Biochemist: The target is the ribonuclease P protein component from Actinomycetota.

Target sequence: MSDAASGATASVSACGLGPDAPSSRLVVARAVAASPRRAAPYTSLRRSSDIGMVRRIGIRRRVGGITTFVATGEPGLPRVAFVAGRAAGSAVRRNRAKRRMREAVRRAPLREGYDYVVTADGSVSEAPFATVVAWVQAALAEE

Starting minibinder sequence: MTREEALKQFLEENPGITDPAIADEIIEDFLSKSGFTEPSEEMGDAFFLFWLKNYADYDGEDQ

Computed backbone of the complex, before any changes:
């Protein structure tokens, strides 16, 4: 029974009887909603030795409170590690930073065959989530 | 160059990994537990793993 999830949408459409829904006033809203890409699938980079190799040979980028290392890895799904050092704050703040990075990465352009290490400083647990998403996307974007 | 100086340089080359305020603490901790007698690339790699396991949170199988 998938009744509750979508119930609210029907009442809103009642005010759309006037002009056609896609007017110029909706262009901005459509652009924001039109490309909600599903997160690319990835697996966890869990061995510390693998994380160390990515740090050693990978390309480092830093945007805001996010630093990433990106290296070629084994064929297949990208592998991602989320790291929060003591600079990111208390254990509670570090766990929050890792959760926010995981969610941000779900919207990022991960490439198959690559390994990623994503690290956070203390600002990641406190910044607006949209800001964290922008940092991660920029730190994982090419050139 | 001493091992300590080499590790400080490593941290400067990898900003965002650690807080400068605790850098000396981490370096001293690592050197007291490691067997490295001279600076090397291997020492830097071991230092990063030490930091990762003892001064960072990650979802590793190392627990």
């Amino acid at each position: 029974m998938s009744d509750a999830a979508s119930g609210a949408t029907a009442s809103v459409s009642a005010c759309g009887l006037g002009p056609d829904a896609p007017s110029s006033r909706l262009v901005v809203a459509r652009a924001v909603a039109a490309s909600p890409r599903r997160a690319a699938p990835y697996t966890s980079l869990r061995r510390s030795s693998d994380i160390g190799m990515v740090r050693r040979i990978g390309i480092r980028r830093r945007v805001g409170g996010i630093t990433t290392f990106v290296a070629t890895g084994e064929p297949g799904l990208p592998r991602v590690a989320f790291v929060a050092g003591r600079a990111a704050g208390s254990a509670v703040r570090r766990n929050r930073a890792k959760r926010r990075m995981r969610e941000a990465v779900r919207r990022a352009p991960l490439r198959e065959g690559y390994d990623y290490v994503v690290t956070a400083d203390g600002s990641v647990s406190e910044a607006p989530f949209a800001t964290v998403v922008a940092w991660v996307q920029a730190a994982l974007a090419e050139e | 160059m001493t091992r300590e100086e080499a590790l400080k340089q490593f941290l400067e080359e990898n900003p965002g990994i650690t807080d400068p305020a605790i850098a000396d603490e981490i370096i001293e901790d690592f050197l007291s537990k490691s067997g490295f007698t001279e600076p090397s690339e291997e020492m830097g790699d071991a230092f990063f793993l030490f930091w990762l396991k003892n001064y960072a949170d990650y979802d590793g199988e190392d627990q």

All structures here are modeled, and every effect on binding is a prediction rather than a measurement. What happens with G16A and K53A together?

Structural biologist: The calculation strongly disfavors that variant. The binder's loop residue G16 has no lasting target contact, and its K53, in helix 3, only grazes target S48. With both alanines, the binder cannot be placed reliably. Losing glycine's flexibility might strain the loop, but neither swap is tested alone. The starting design remains the parent.

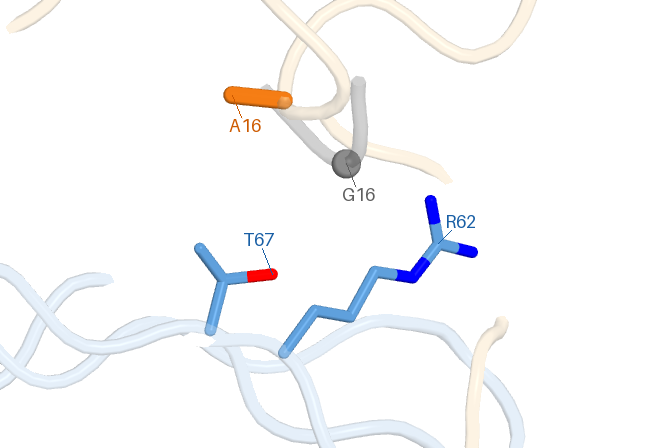
G16A near target R62 and T67, with the variant overlaid on the parent's pose, the old residue gray, the new one orange and the target's residues blue. Each close-up shows one of several predicted models, with close polar atoms joined by dashes; a bond that most other predictions lack is treated as absent in the text.

Biochemist: What about I17E with G44D?

Structural biologist: This pair is superior by the score and becomes the parent. In the binder's loop, I17 just brushes target G85, whereas E17 rests against G85 and R86 and hydrogen-bonds to the backbone of R86 and A87. Binder position 44, in helix 3, has no steady contact either way. Elsewhere, binder N14 meets target R55, while binder Y55 loses its backbone hydrogen bond with target R86. A carboxylate suits exposed backbone NH groups, though the gain belongs to the two swaps together.

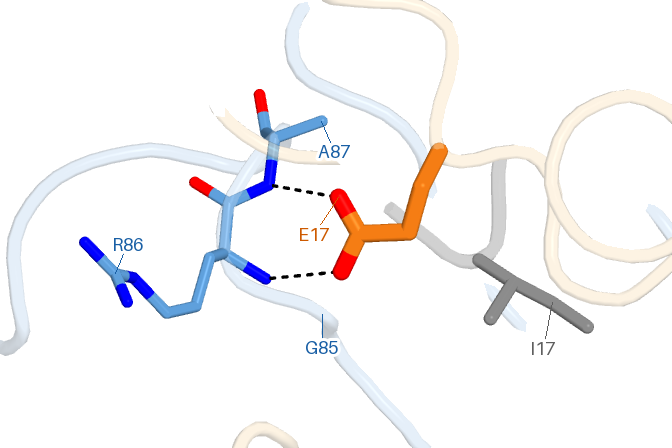
I17E beside target G85, R86 and A87, with the earlier binder overlaid on the variant's pose.

Biochemist: How does Q9R fare?

Structural biologist: It is disfavored, so Q9 stays. Neither side chain at this helix 1 position holds onto the target, but the neighbors rearrange. Binder F10 and N14 leave target R55, and binder E13 trades its backbone hydrogen bond to target R60 for a salt bridge with R55. Binder E12 and P15 gain contacts with target R62 and F69, respectively. Extra positive charge may shift the helix along this arginine-rich surface.

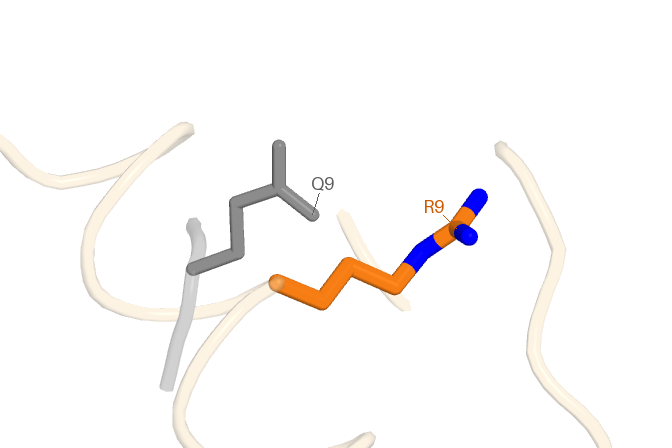
Q9R, with no target residue near enough to be drawn.

Biochemist: And E12R, further along that helix?

Structural biologist: The score is essentially unchanged, and the parent keeps E12. Both residues hydrogen-bond to target R62 through their backbone, which may explain why reversing the charge is tolerated. Binder D62 loses a hydrogen bond to the backbone of target S48 at no evident cost.

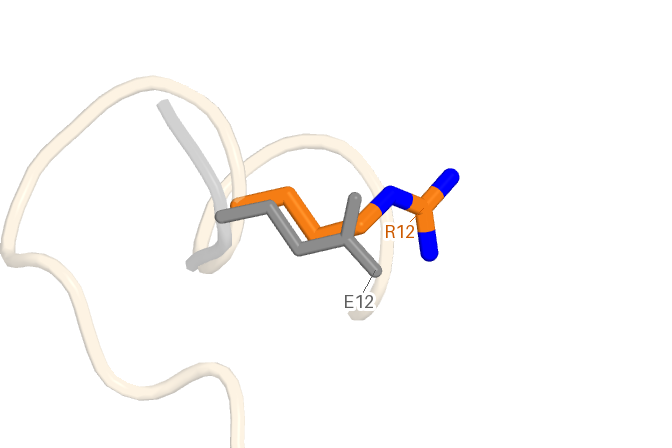
E12R, with no target residue within drawing distance.

Biochemist: What does N14F do?

Structural biologist: It comes out about level with the parent and is not kept. Binder N14, in helix 1, lies against target R55 and F69, while phenylalanine keeps only F69. The backbone hydrogen bond between binder Y55 and target R86 also returns. Pairing aromatic rings here apparently offers no net advantage over the small amide.

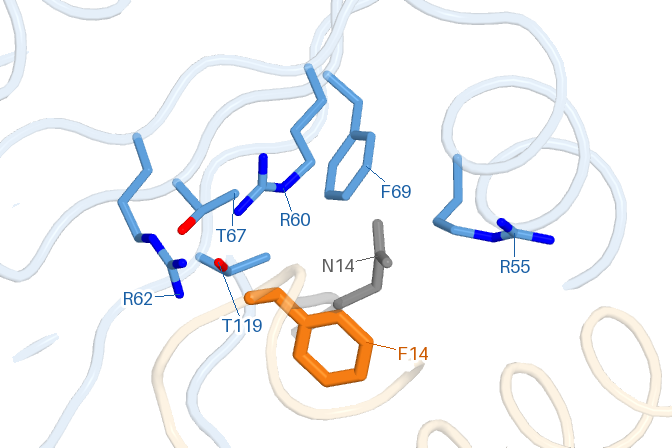
N14F among target R55, R60, R62, T67, F69 and T119.

Biochemist: What about E61D, near the binder's C terminus?

Structural biologist: The calculation has no real preference, so E61 stays. Either loop residue leans on target R46 and forms a backbone-to-backbone hydrogen bond with it, an arrangement that probably depends little on side-chain length. Binder D45 loses its packing against target R56 without an apparent penalty.

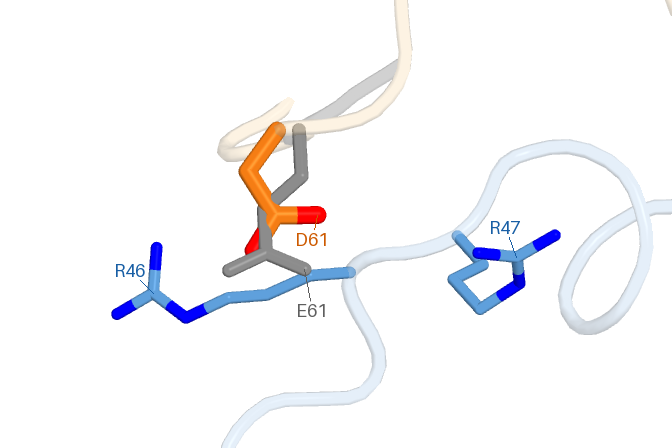
E61D next to target R46 and R47.

Biochemist: How does L49D compare?

Structural biologist: It is inferior by the score, and leucine is retained. Binder L49, in helix 3, sits against target S48, and aspartate replaces that packing with a hydrogen bond to the same serine. The bond may not repay the cost of losing nonpolar contact and drawing a charged group partly out of water.

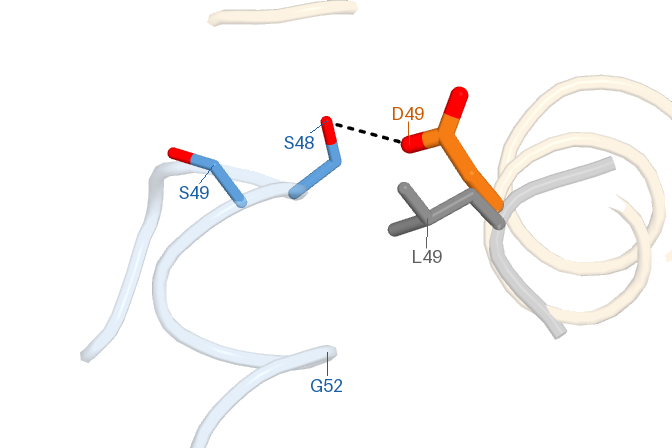
L49D facing target S48, S49 and G52.

Biochemist: Suppose F10D and Y55R come together?

Structural biologist: That variant is heavily disfavored and is dropped. In the parent, binder F10 in helix 1 lies against target R55, and binder Y55 in helix 3 against target R86. The variant has no dependable docked arrangement. Aromatic rings offer arginines broad surfaces to rest on, so removing both may undermine the interface, but their separate shares are unknown.

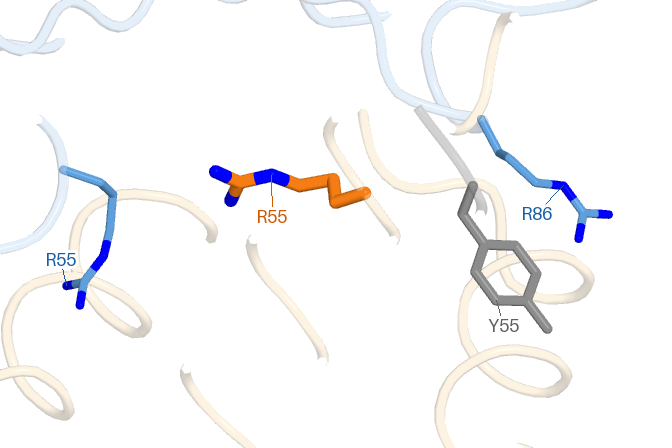
Binder swap Y55R near target R55 and R86, with the variant overlaid on the parent's pose.

Biochemist: What comes of E25Q?

Structural biologist: The calculation favors it, and it joins the parent. Binder E25, in helix 2, forms a salt bridge with target R86, which glutamine hardly reaches. Meanwhile binder Y55 regains its backbone hydrogen bond with that arginine. Releasing R86 may let it settle more comfortably, although the same bond returns with N14F to no benefit, so the contacts explain this only partly.

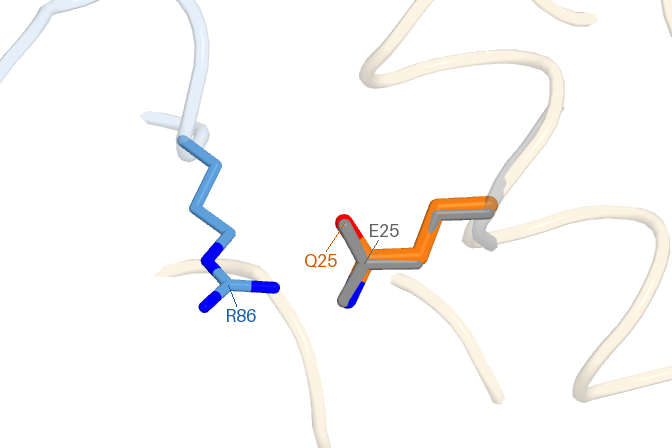
E25Q beside target R86.

Biochemist: F10Y adds a hydroxyl. What is the result?

Structural biologist: The variant is far inferior by the score, so F10 stays. Tyrosine still lies against target R55 and even hydrogen-bonds to it. However, binder P15 loses its backbone hydrogen bond to target T119, and binder E17 loses its contact with target G85 and its bond to the A87 backbone. Accommodating the hydroxyl may displace the end of helix 1 and the following loop.

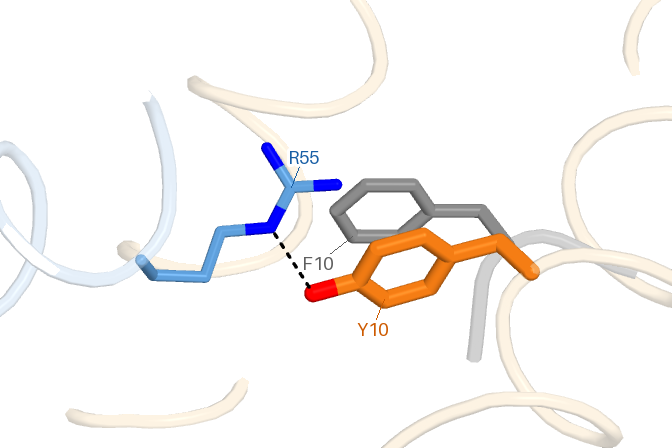
F10Y beside target R55.

Biochemist: And D57E with D62L?

Structural biologist: They are disfavored by a wide margin, and neither is kept. In the binder's tail, E57 preserves the backbone hydrogen bond with target A84 and the salt bridge with R94, but loses aspartate's packing against K98. Binder position 62 has no persistent contact before or after. Binder P15 also loses its bond to target T119, and binder E17 leaves target G85. The longer acid may fit poorly, or leucine may be awkward in a polar tail; this variant cannot distinguish them.

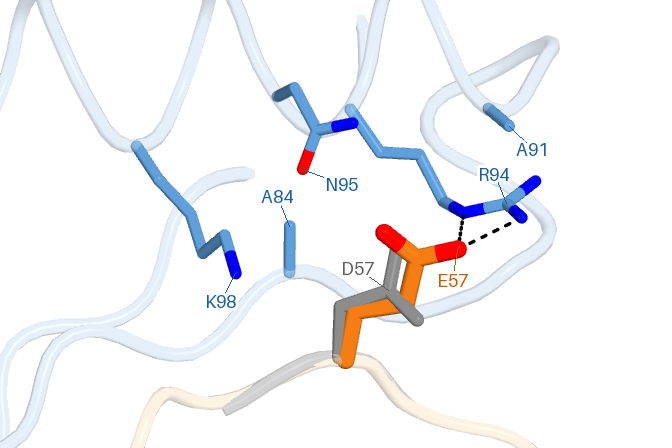
D57E among target A84, A91, R94, N95 and K98.

Biochemist: What about E17Q combined with D57Y?

Structural biologist: The score puts it far below the parent, which stands. Binder Q17 touches target T119 and gives up glutamate's hydrogen bonds to the backbone of R86 and A87. Binder Y57 keeps the backbone bond with target A84 and hydrogen-bonds to K98, but cannot form the salt bridge with R94. Binder I22 also leaves target R86. Each swap removes a carboxylate facing a basic protein, so either could contribute.

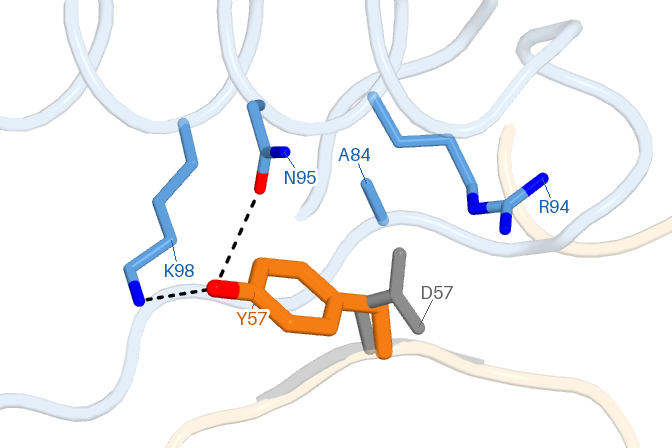
D57Y among target A84, R94, N95 and K98.

Biochemist: How does F48L turn out?

Structural biologist: The calculation sharply disfavors it, and F48 remains. This helix 3 ring covers target I51, G52 and R55, whereas leucine only skims them and S48. Glycine leaves an open patch on the target helix that a broad ring probably fills better. Binder P15 and E17 lose contacts too, suggesting that the disturbance spreads.

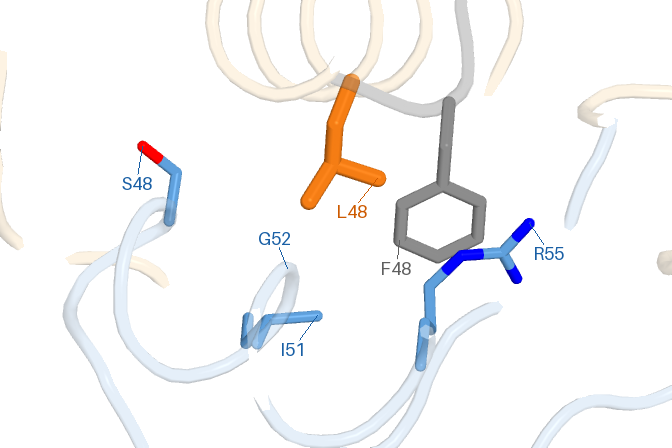
F48L facing target S48, I51, G52 and R55.

Biochemist: What happens with P15K?

Structural biologist: It is inferior by the score and is set aside. Binder P15, at the end of helix 1, touches target T119 and hydrogen-bonds through its backbone to T67 and T119. Lysine makes no lasting contact. Binder N14 also leaves target R55, and binder E17 loses its contact with target G85 and its bond to the R86 backbone. A positive charge may be unwelcome near the target's arginines.

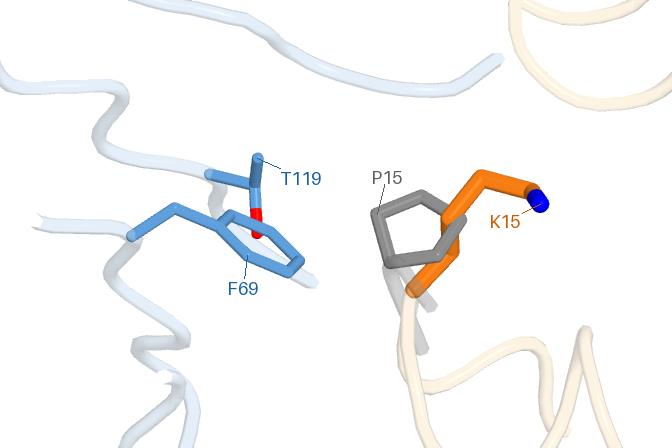
P15K near target F69 and T119.

Biochemist: And Y58L, in the tail?

Structural biologist: That swap is strongly disfavored, so the parent keeps Y58. Both side chains contact target I51, but with leucine, binder D59 loses its salt bridge with target K98 and gains a backbone hydrogen bond with F82. Binder P15 and E17 again shed contacts. The larger ring may hold the tail where its neighboring acid can meet the target's positive charges.

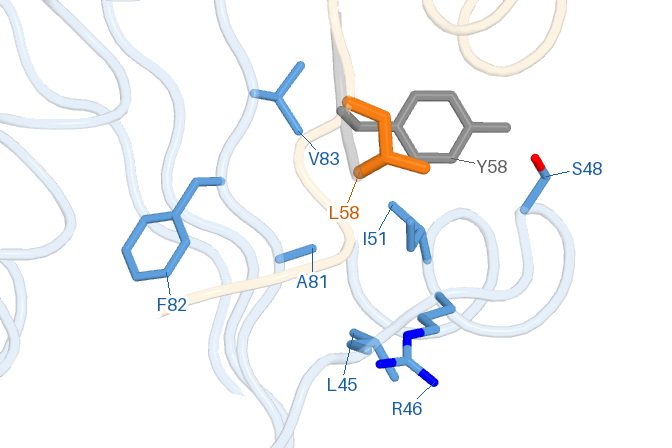
Y58L among target residues including R46, I51, F82 and V83.

Biochemist: What do L52V and A56I do together?

Structural biologist: The variant is greatly inferior by the score and is discarded. Binder L52, in helix 3, nestles against target S48, I51 and V83, while the binder's loop residue A56 lightly brushes target V83, A84 and G85. After the swaps, the model finds no reliable placement. Valine may leave a gap, or isoleucine may crowd the target backbone, but neither effect is isolated.

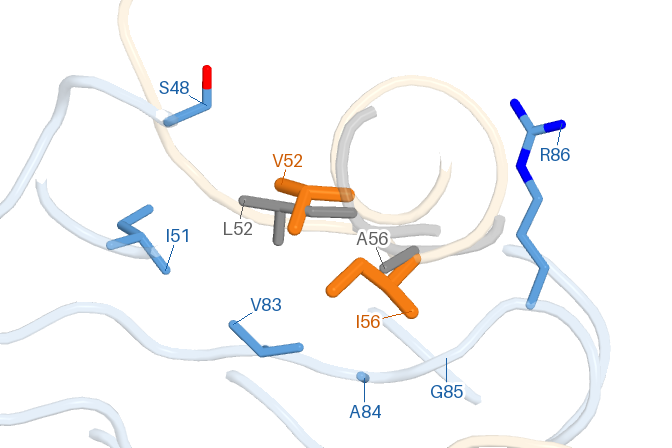
A56I and L52V near target S48, I51, V83, A84, G85 and R86.

Biochemist: How does P15L compare?

Structural biologist: It is favored by the calculation and becomes the parent. Leucine only grazes target A87, giving up proline's contacts with T67 and T119. Binder N14 also leaves target R55, and binder E17 leaves target G85, so the contacts do not explain the gain. Since lysine loses similar contacts and is disfavored, an uncharged side chain or the binder's own conformation may matter more here.

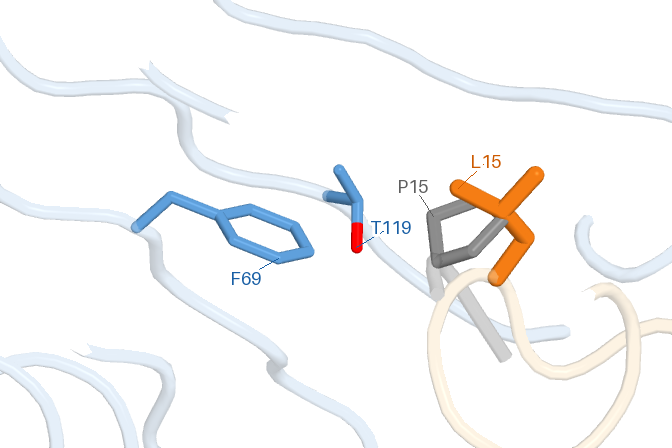
P15L near target F69 and T119.

Biochemist: What does L49D do in this parent?

Structural biologist: Again it is disfavored, and L49 stays. Aspartate once more exchanges packing against target S48 for a hydrogen bond, and this time binder E17 also loses its packing against target R86. The same outcome in two backgrounds supports the inference that nonpolar contact suits this position.

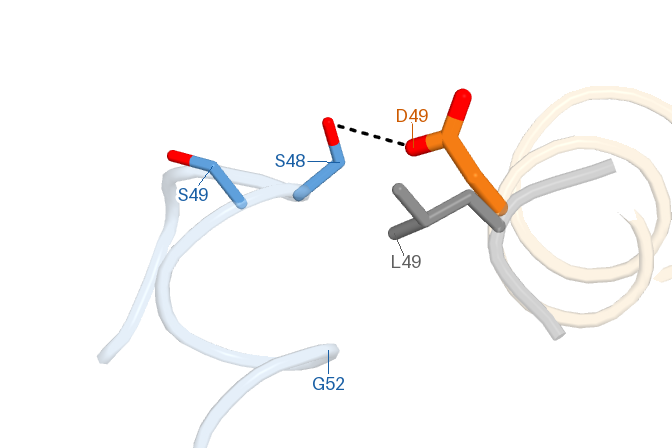
L49D beside target S48, S49 and G52.

Biochemist: And L15R with D45N?

Structural biologist: The pair is far inferior by the score and is not adopted. Binder R15 forms a salt bridge with target D121 and hydrogen-bonds to T67 and the G64 backbone, but lies close to the target's like-charged R62. In helix 3, binder N45 loses aspartate's salt bridges with target R55 and R56, though it hydrogen-bonds to the former and touches the latter. Binder E41 gains a salt bridge with target R56, while binder N14 and E17 lose contacts. Charge repulsion, the missing acid or both could outweigh the new interactions.

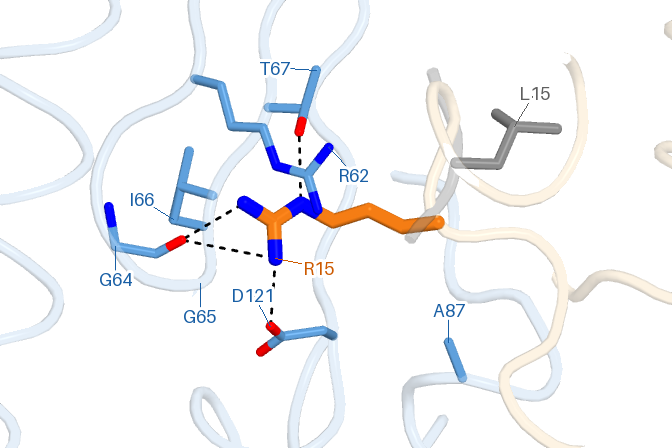
L15R among target residues including R62, G64, G65, T67 and D121.

Biochemist: Which design is best overall?

Structural biologist: The one carrying P15L, I17E, E25Q and G44D. It is far superior to the starting design by the score, and its interface is predicted with confidence.

Final sequence: MTREEALKQFLEENLGETDPAIADQIIEDFLSKSGFTEPSEEMDDAFFLFWLKNYADYDGEDQ

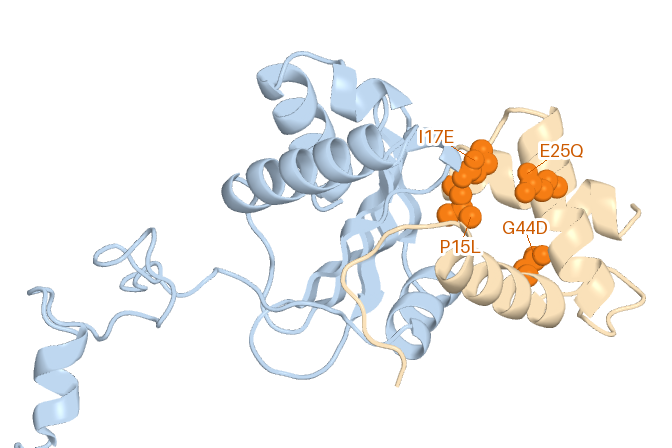
The whole final complex, with the target pale blue, the binder pale orange and the side chains that differ from the start as orange spheres.

Biochemist: What does this target want from a binder?

Structural biologist: The predictions favor an aromatic and nonpolar center bordered by well-placed acids. Binder F48 covers target I51, G52 and R55, while binder L49, W51, L52 and Y58 line the surface formed by target S48, I51, V83 and G85. Binder F10 supports target R55, and binder I22 and Y55 support target R86. Single swaps back phenylalanine at binder positions 10 and 48, leucine at 49 and tyrosine at 58.

Around that center, binder E17 meets the backbone of target R86 and A87, binder D45 pairs with target R55 and R56, and binder D57 and D59 pair with target R94, K98 and R102. The case for these acids rests on modeled contacts and, except for D59, paired swaps. Binder positions 12 and 61, which hydrogen-bond through their backbone, tolerate the swaps tried, and the calculation prefers leucine at 15 and glutamine at 25.

The predictions argue against shrinking the binder's rings at 48 and 58, adding a hydroxyl at 10, placing aspartate at 49 or introducing positive charge at 9 or 15. They also give no automatic reward for another hydrogen bond or salt bridge, which seems to help only when the surrounding fit is preserved.